# A nanobody against a Bacillus DUF3846 protein

A tryptophan lay among the strands of this binding site, with small hydrophobic side chains nearby and acidic loops bordering the patch. The target was a DUF3846 domain-containing protein from the Bacillus cereus group, and the binder was a 120-residue nanobody. All structures and binding effects described here were computed, and none was measured.

Target sequence: MVLMSDTINVLHLEVEKEFIEKEVAKTDLHTLVGGDLKANNLTDTIVLWSNLNAAVLDLRPNVALVSQGNIYEYVRGNIFFTSVDEESGAAKSISEEEIEWILSKYKMTLNVNDTIAKTLVLN

Starting nanobody: QVQLQESGGGLVQAGGSLRLSCAASGSTGSIVTMDWDRQAPGKQRELVATIFPSGRTNYADSVKGRFTISRDNAKNTVYLQMNSLKPEDTAVYYCNAKAFRGSTDASDYWGQGTQVTVSS

Structure prediction before any mutation:
Amino acid sequence: MVLMSDTINVLHLEVEKEFIEKEVAKTDLHTLVGGDLKANNLTDTIVLWSNLNAAVLDLRPNVALVSQGNIYEYVRGNIFFTSVDEESGAAKSISEEEIEWILSKYKMTLNVNDTIAKTLVLN
Amino acid sequence: QVQLQESGGGLVQAGGSLRLSCAASGSTGSIVTMDWDRQAPGKQRELVATIFPSGRTNYADSVKGRFTISRDNAKNTVYLQMNSLKPEDTAVYYCNAKAFRGSTDASDYWGQGTQVTVSS
């Protein structure tokens, strides 16, 4: 019996690597970050997903989130981005427009304790 | 887990105003949207107002221009300002949050509700 899994397209970013689109079964998304998922709502439709236990696991910094000229969060470990259905709250495939939005927010890199993190300047 | 506590309901004469509050506690960083719903006796629960992460709002046609949803992020609290109240606004008002719980599919969390009664 062949089981059909729902897959979605995500934008994935591993520590010190480049953004890459990836098609992943929804049941496997947690493997992209190596554990339980933490959400950061970047817009009404874009969610950044990271490891919920990143600090306890001492994962390396990956992304600095910037608002109004200040870094308000260092996101650690491998991450991915999805869209979200506004009505249901369910994650869904990231769209091409949403990917372009994310890439437009990437402005520079930072050296954080010998790890090269990317900055996303959200506003 | 997210916990929601409504307050501010009561009895008011038609034409009056009330302000409802919904305080969220627990894992509030995972909240996607917050809604106010209402349920009158013998009727289905209906969506009244929604507030999105950006602060964008949406309203049922029956309340547009009379009700305003707003949020204070520092207090993790959402408000429903209800003006020009009518007897047909009488219902139990519920706060809802859609929030992620360890997966990419959000779950609904509900408060216990607060009664609003509008007398003619």

Numbering runs sequentially along each chain and follows no antibody scheme. Every edit was made on the nanobody, and each round was compared with the incumbent, the best design up to that point.

## CDR3 against the helix and strands

Round 1 made the CDR3 edit D105N, and predicted binding was weaker. Asp105 had formed a salt bridge with Lys26 on a target helix. Asparagine has nearly the same shape but no charge, so the lost attraction was the likely cause, although the variant could not be placed reliably on the target.

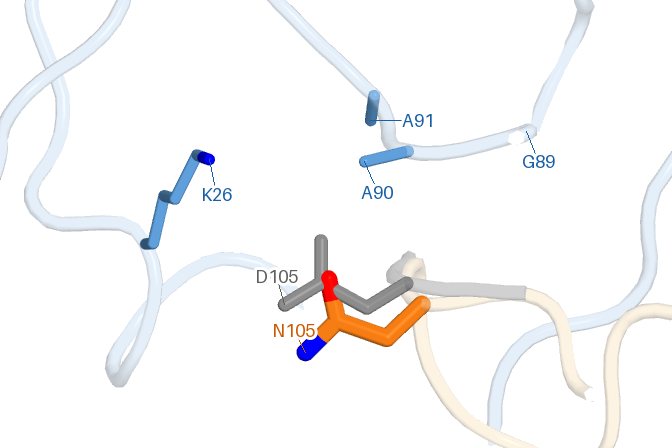
D105N near target Lys26, Gly89, Ala90 and Ala91, with the old side chain gray, the new one orange and target residues blue. In every panel, a dashed line is a polar contact in that particular model; the text counts only contacts that most of the models share.

Round 2 paired F100L with T104I and was predicted to diminish binding. Phe100 had rested against the target's Ala39, Val47 and Trp49. Thr104 had touched target Leu29, Trp49 and Ala91, with a backbone hydrogen bond to the last. Leucine may have underfilled one space or isoleucine crowded the other, but no dependable complex emerged to show which.

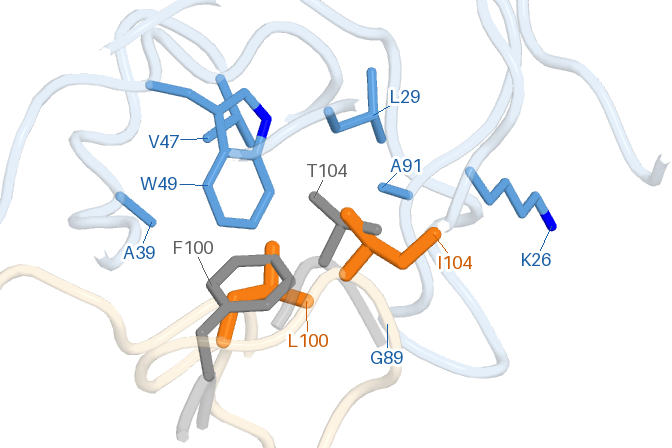
F100L and T104I among target Leu29, Ala39, Val47, Trp49 and Ala91.

## CDR1 beside the acidic loop

In round 3, T33L was predicted to be damaging. Thr33 had only grazed the target's Glu86. The new binding mode was uncertain, but a nonpolar leucine would have offered little to a carboxylate.

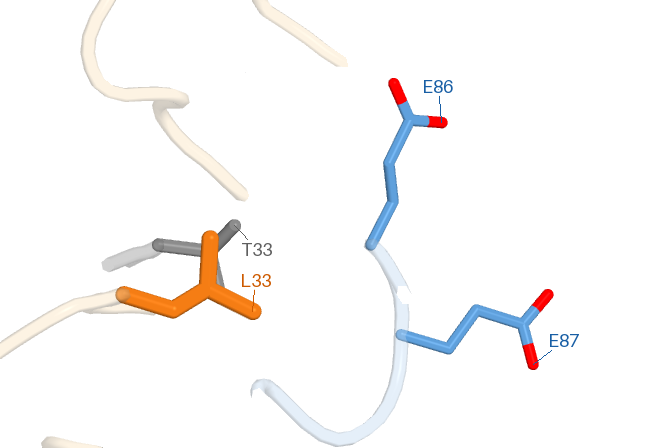
T33L beside target Glu86 and Glu87.

Round 4 combined G29S with T33R, and predicted binding was stronger. Gly29 had just brushed target Ala39, whereas Ser29 made a backbone hydrogen bond to target Asn41. Arg33 reached the acidic loop, hydrogen bonding to the Glu86 backbone and forming a salt bridge with Glu87. The long, positive side chain suited that surface, though the credit could not be divided between the edits. This design became the incumbent.

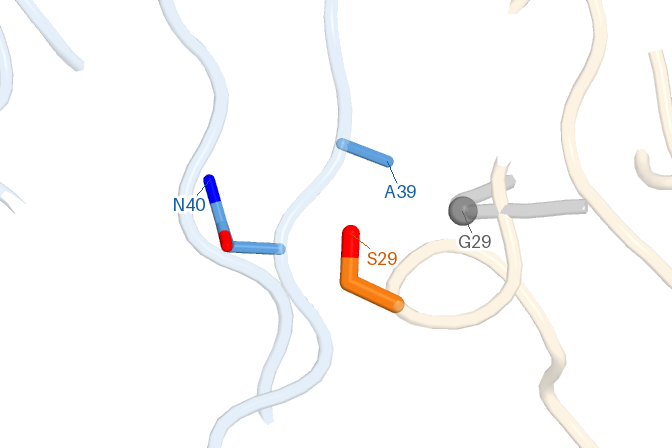
G29S near target Ala39 and Asn40.

## CDR2 and the neighboring CDR3 contacts

Round 5 introduced F52R and T104V, which together were predicted to diminish binding. Like Phe52, Arg52 lay against target Asp44 and Glu86, and it added salt bridges to Glu86 and Glu87. Val104 kept the threonine's contacts, while the binder's Asp105 gained a hydrogen bond to the target's Ala91 backbone. These gains did not explain the decline, and both edits were dropped.

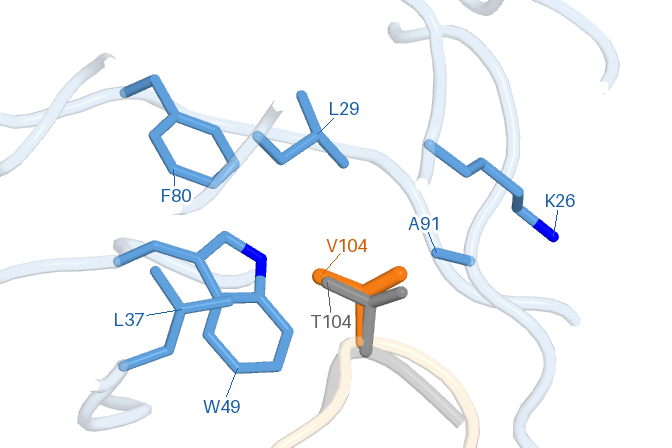
T104V among target Leu29, Leu37, Trp49, Phe80 and Ala91.

With R56D in round 6, predicted binding was far weaker. Arg56 in CDR2 had formed salt bridges with both Asp44 and Glu86 of the target. No reliable complex was obtained, but aspartate presumably replaced attraction to two carboxylates with repulsion.

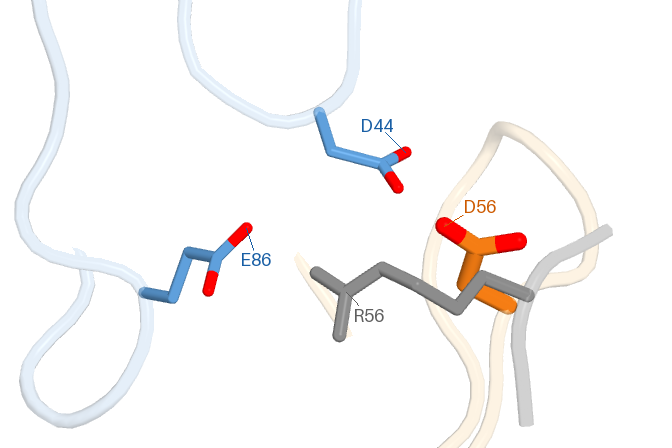
R56D beside target Asp44 and Glu86.

Round 7 tried R56K with S103T, a pair predicted to be damaging. Lys56 kept the salt bridge to target Glu86 but lost the one to Asp44, suggesting that arginine's broader charged group spanned the two better. Ser103 had skimmed target Trp49, and Thr103 lightly touched Leu37 as well. The binder's Gly102 gained a backbone hydrogen bond to Leu37, while its Ala106 lost one to target Gly89. Either edit could have contributed.

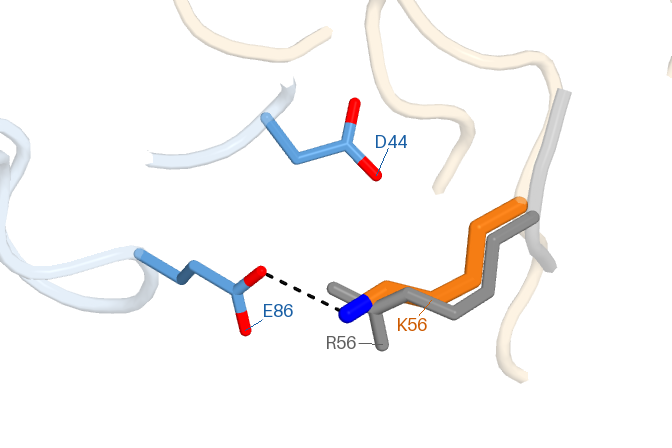
R56K beside target Asp44 and Glu86.

## The strand at Gly89 and the Trp49 patch

Round 8 brought P53K and A106N, and predicted binding was much weaker. Pro53 in CDR2 had leaned on target Asp44. Ala106 in CDR3 had sat against target Gly89, their backbones hydrogen bonded. Losing proline's rigidity or crowding that close approach could have been responsible, but the model gave no trustworthy placement.

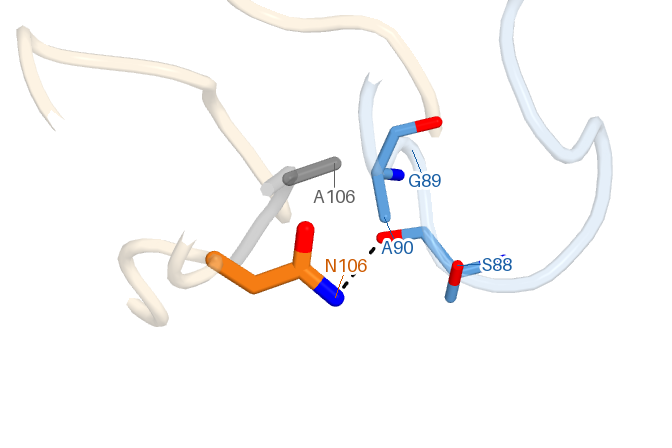
A106N near target Ser88, Gly89 and Ala90.

In round 9, A106H alone was predicted to diminish binding sharply. Again the complex was uncertain. With Ala106 lying so close to the target's Gly89, there was probably too little room for a histidine ring.

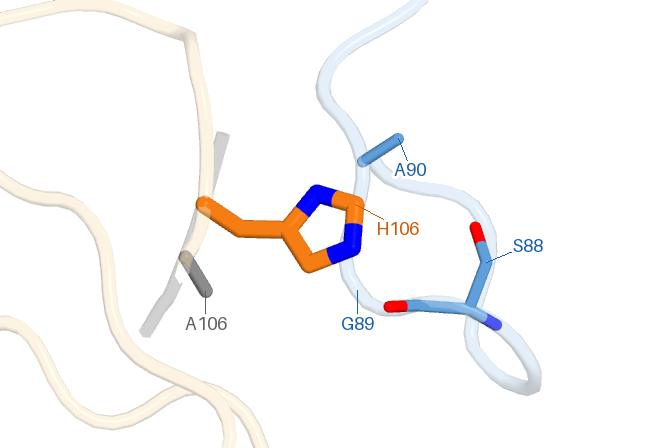
A106H near target Ser88, Gly89 and Ala90.

Round 10 joined K98Y to F100W and was predicted to be severely damaging. In the incumbent, Lys98 made only glancing contact with target Glu87 and Ser88, while Phe100 nestled against Ala39, Val47, Trp49 and Val84. Tryptophan may have overfilled that patch, and tyrosine removed a positive charge near an acidic loop. Neither idea could be checked without a credible complex.

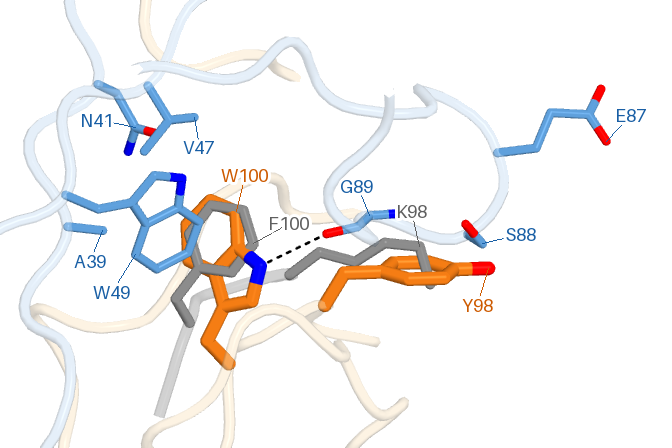
K98Y and F100W near target Ala39, Val47, Trp49, Glu87 and Ser88.

Round 11 made T104V by itself, and the edit was predicted to be advantageous. Valine preserved the contacts with target Leu29, Trp49 and Ala91, including the backbone hydrogen bond, and the binder's Asp105 again bonded to the Ala91 backbone. Swapping a hydroxyl for a methyl at nearly constant size probably suited these nonpolar surroundings. The result also pointed to F52R as the liability in round 5, despite its salt bridges. Val104 joined the incumbent.

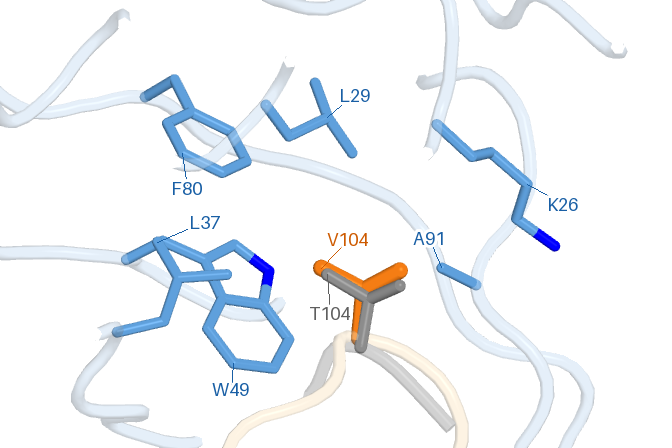
T104V among target Leu29, Leu37, Trp49, Phe80 and Ala91.

## Around Glu86, Glu87 and Gly89

After R33H in round 12, predicted binding was weaker. Histidine retained arginine's hydrogen bond to the target's Glu86 backbone, but the binder's Lys98 lost contact with Glu87. Shorter and mostly neutral, histidine probably complemented the acidic loop less well.

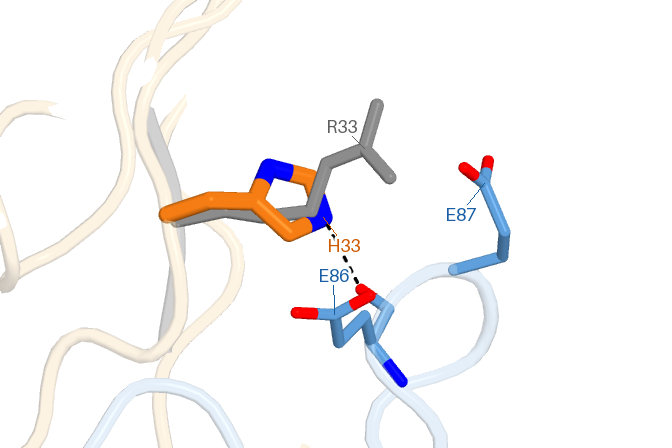
R33H beside target Glu86 and Glu87.

The edit in round 13, A106P, was predicted to diminish binding. Proline touched target Gly89 and Ala90, but it has no backbone NH, and the hydrogen bond to Gly89 disappeared. The binder gained bonds from Arg33 and Gly102 to the target backbone and a contact from Phe100 to Gly89, while Val32, Lys98 and Asp105 lost packing. The gains apparently did not make up for the losses.

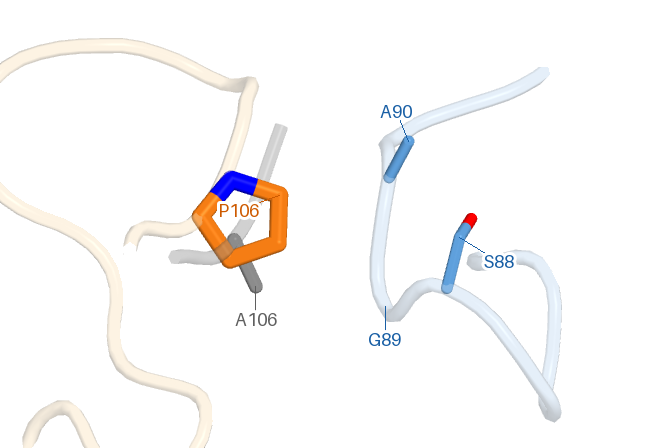
A106P near target Ser88, Gly89 and Ala90.

## Along CDR1

Round 14 coupled I31N with R33K, and predicted binding was far weaker. Ile31 had bonded to target Asn41 through its own backbone, whereas Asn31 bonded to the backbone of Asn41. Lys33 lost arginine's hydrogen bond and scarcely reached Glu86. CDR1 seemed to shift, as Thr28 and Ser30 formed backbone bonds to target Ala39 and Thr28 met target Leu52. Meanwhile, the binder's Val32, Phe100 and Asp105 lost contact with Val84, Val47 and Ala90, respectively. Neither edit could be blamed alone.

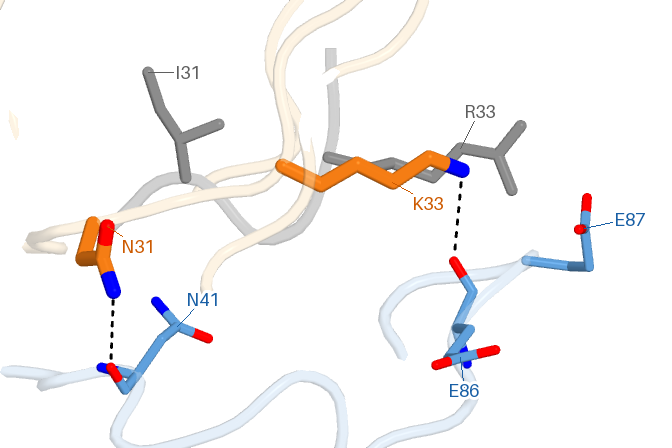
I31N and R33K near target Asn41, Glu86 and Glu87.

In round 15, T28I was predicted to boost binding. Neither threonine nor isoleucine held a steady contact with the target. Elsewhere, the binder's Val32 gained packing against Gly89, and Val104 reached Phe80 while losing its backbone bond to Ala91. The effect may have come indirectly through CDR1 conformation, but the contacts did not settle this. The edit was kept.

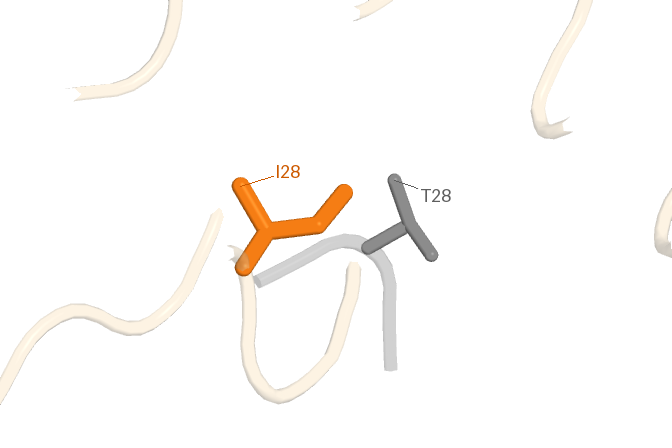
T28I, with the old binder laid onto the new pose and no target residue close enough to draw.

## What the target asked of a binder

The best design carried T28I, G29S, T33R and T104V. Its predicted binding was far stronger than that of the starting nanobody, and its interface was modelled with confidence.

Final nanobody: QVQLQESGGGLVQAGGSLRLSCAASGSISSIVRMDWDRQAPGKQRELVATIFPSGRTNYADSVKGRFTISRDNAKNTVYLQMNSLKPEDTAVYYCNAKAFRGSVDASDYWGQGTQVTVSS

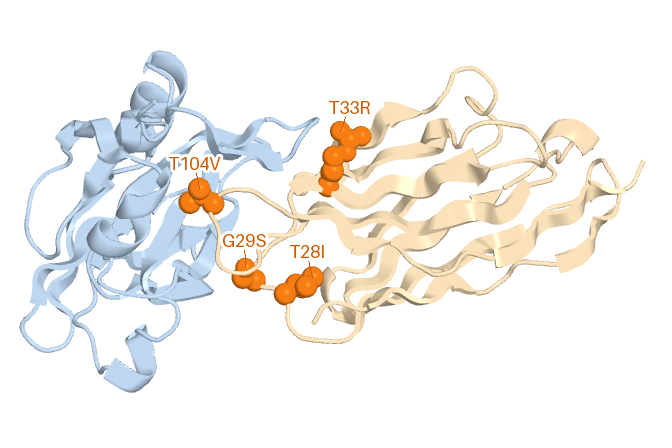
The whole final complex, with the target pale blue, the binder pale orange and the side chains that differ from the start as orange spheres.

The predictions favored closely fitted hydrophobic side chains around the target's Trp49: Phe100 over Ala39, Val47 and Val84, and Val104 against Leu29, Phe80 and Ala91. Designs that resized Phe100 fared worse, though always alongside another edit. Further along CDR3, they favored a negative Asp105 facing target Lys26 and a small Ala106 able to pair its backbone with Gly89.

At the target's acidic loops, the predictions favored arginine at binder positions 33 and 56, engaging Glu86, Glu87 and Asp44, with Phe52 left aromatic. Ser54 hydrogen bonded to target Asp44, while Ser30 and Pro53 held Asn41. The changes to avoid were an acid at 56, neutral replacements for Arg33 or Asp105, arginine at 52, and bulk or proline at 106. Lysine appeared in two poorer designs and offered no support as a substitute for either arginine.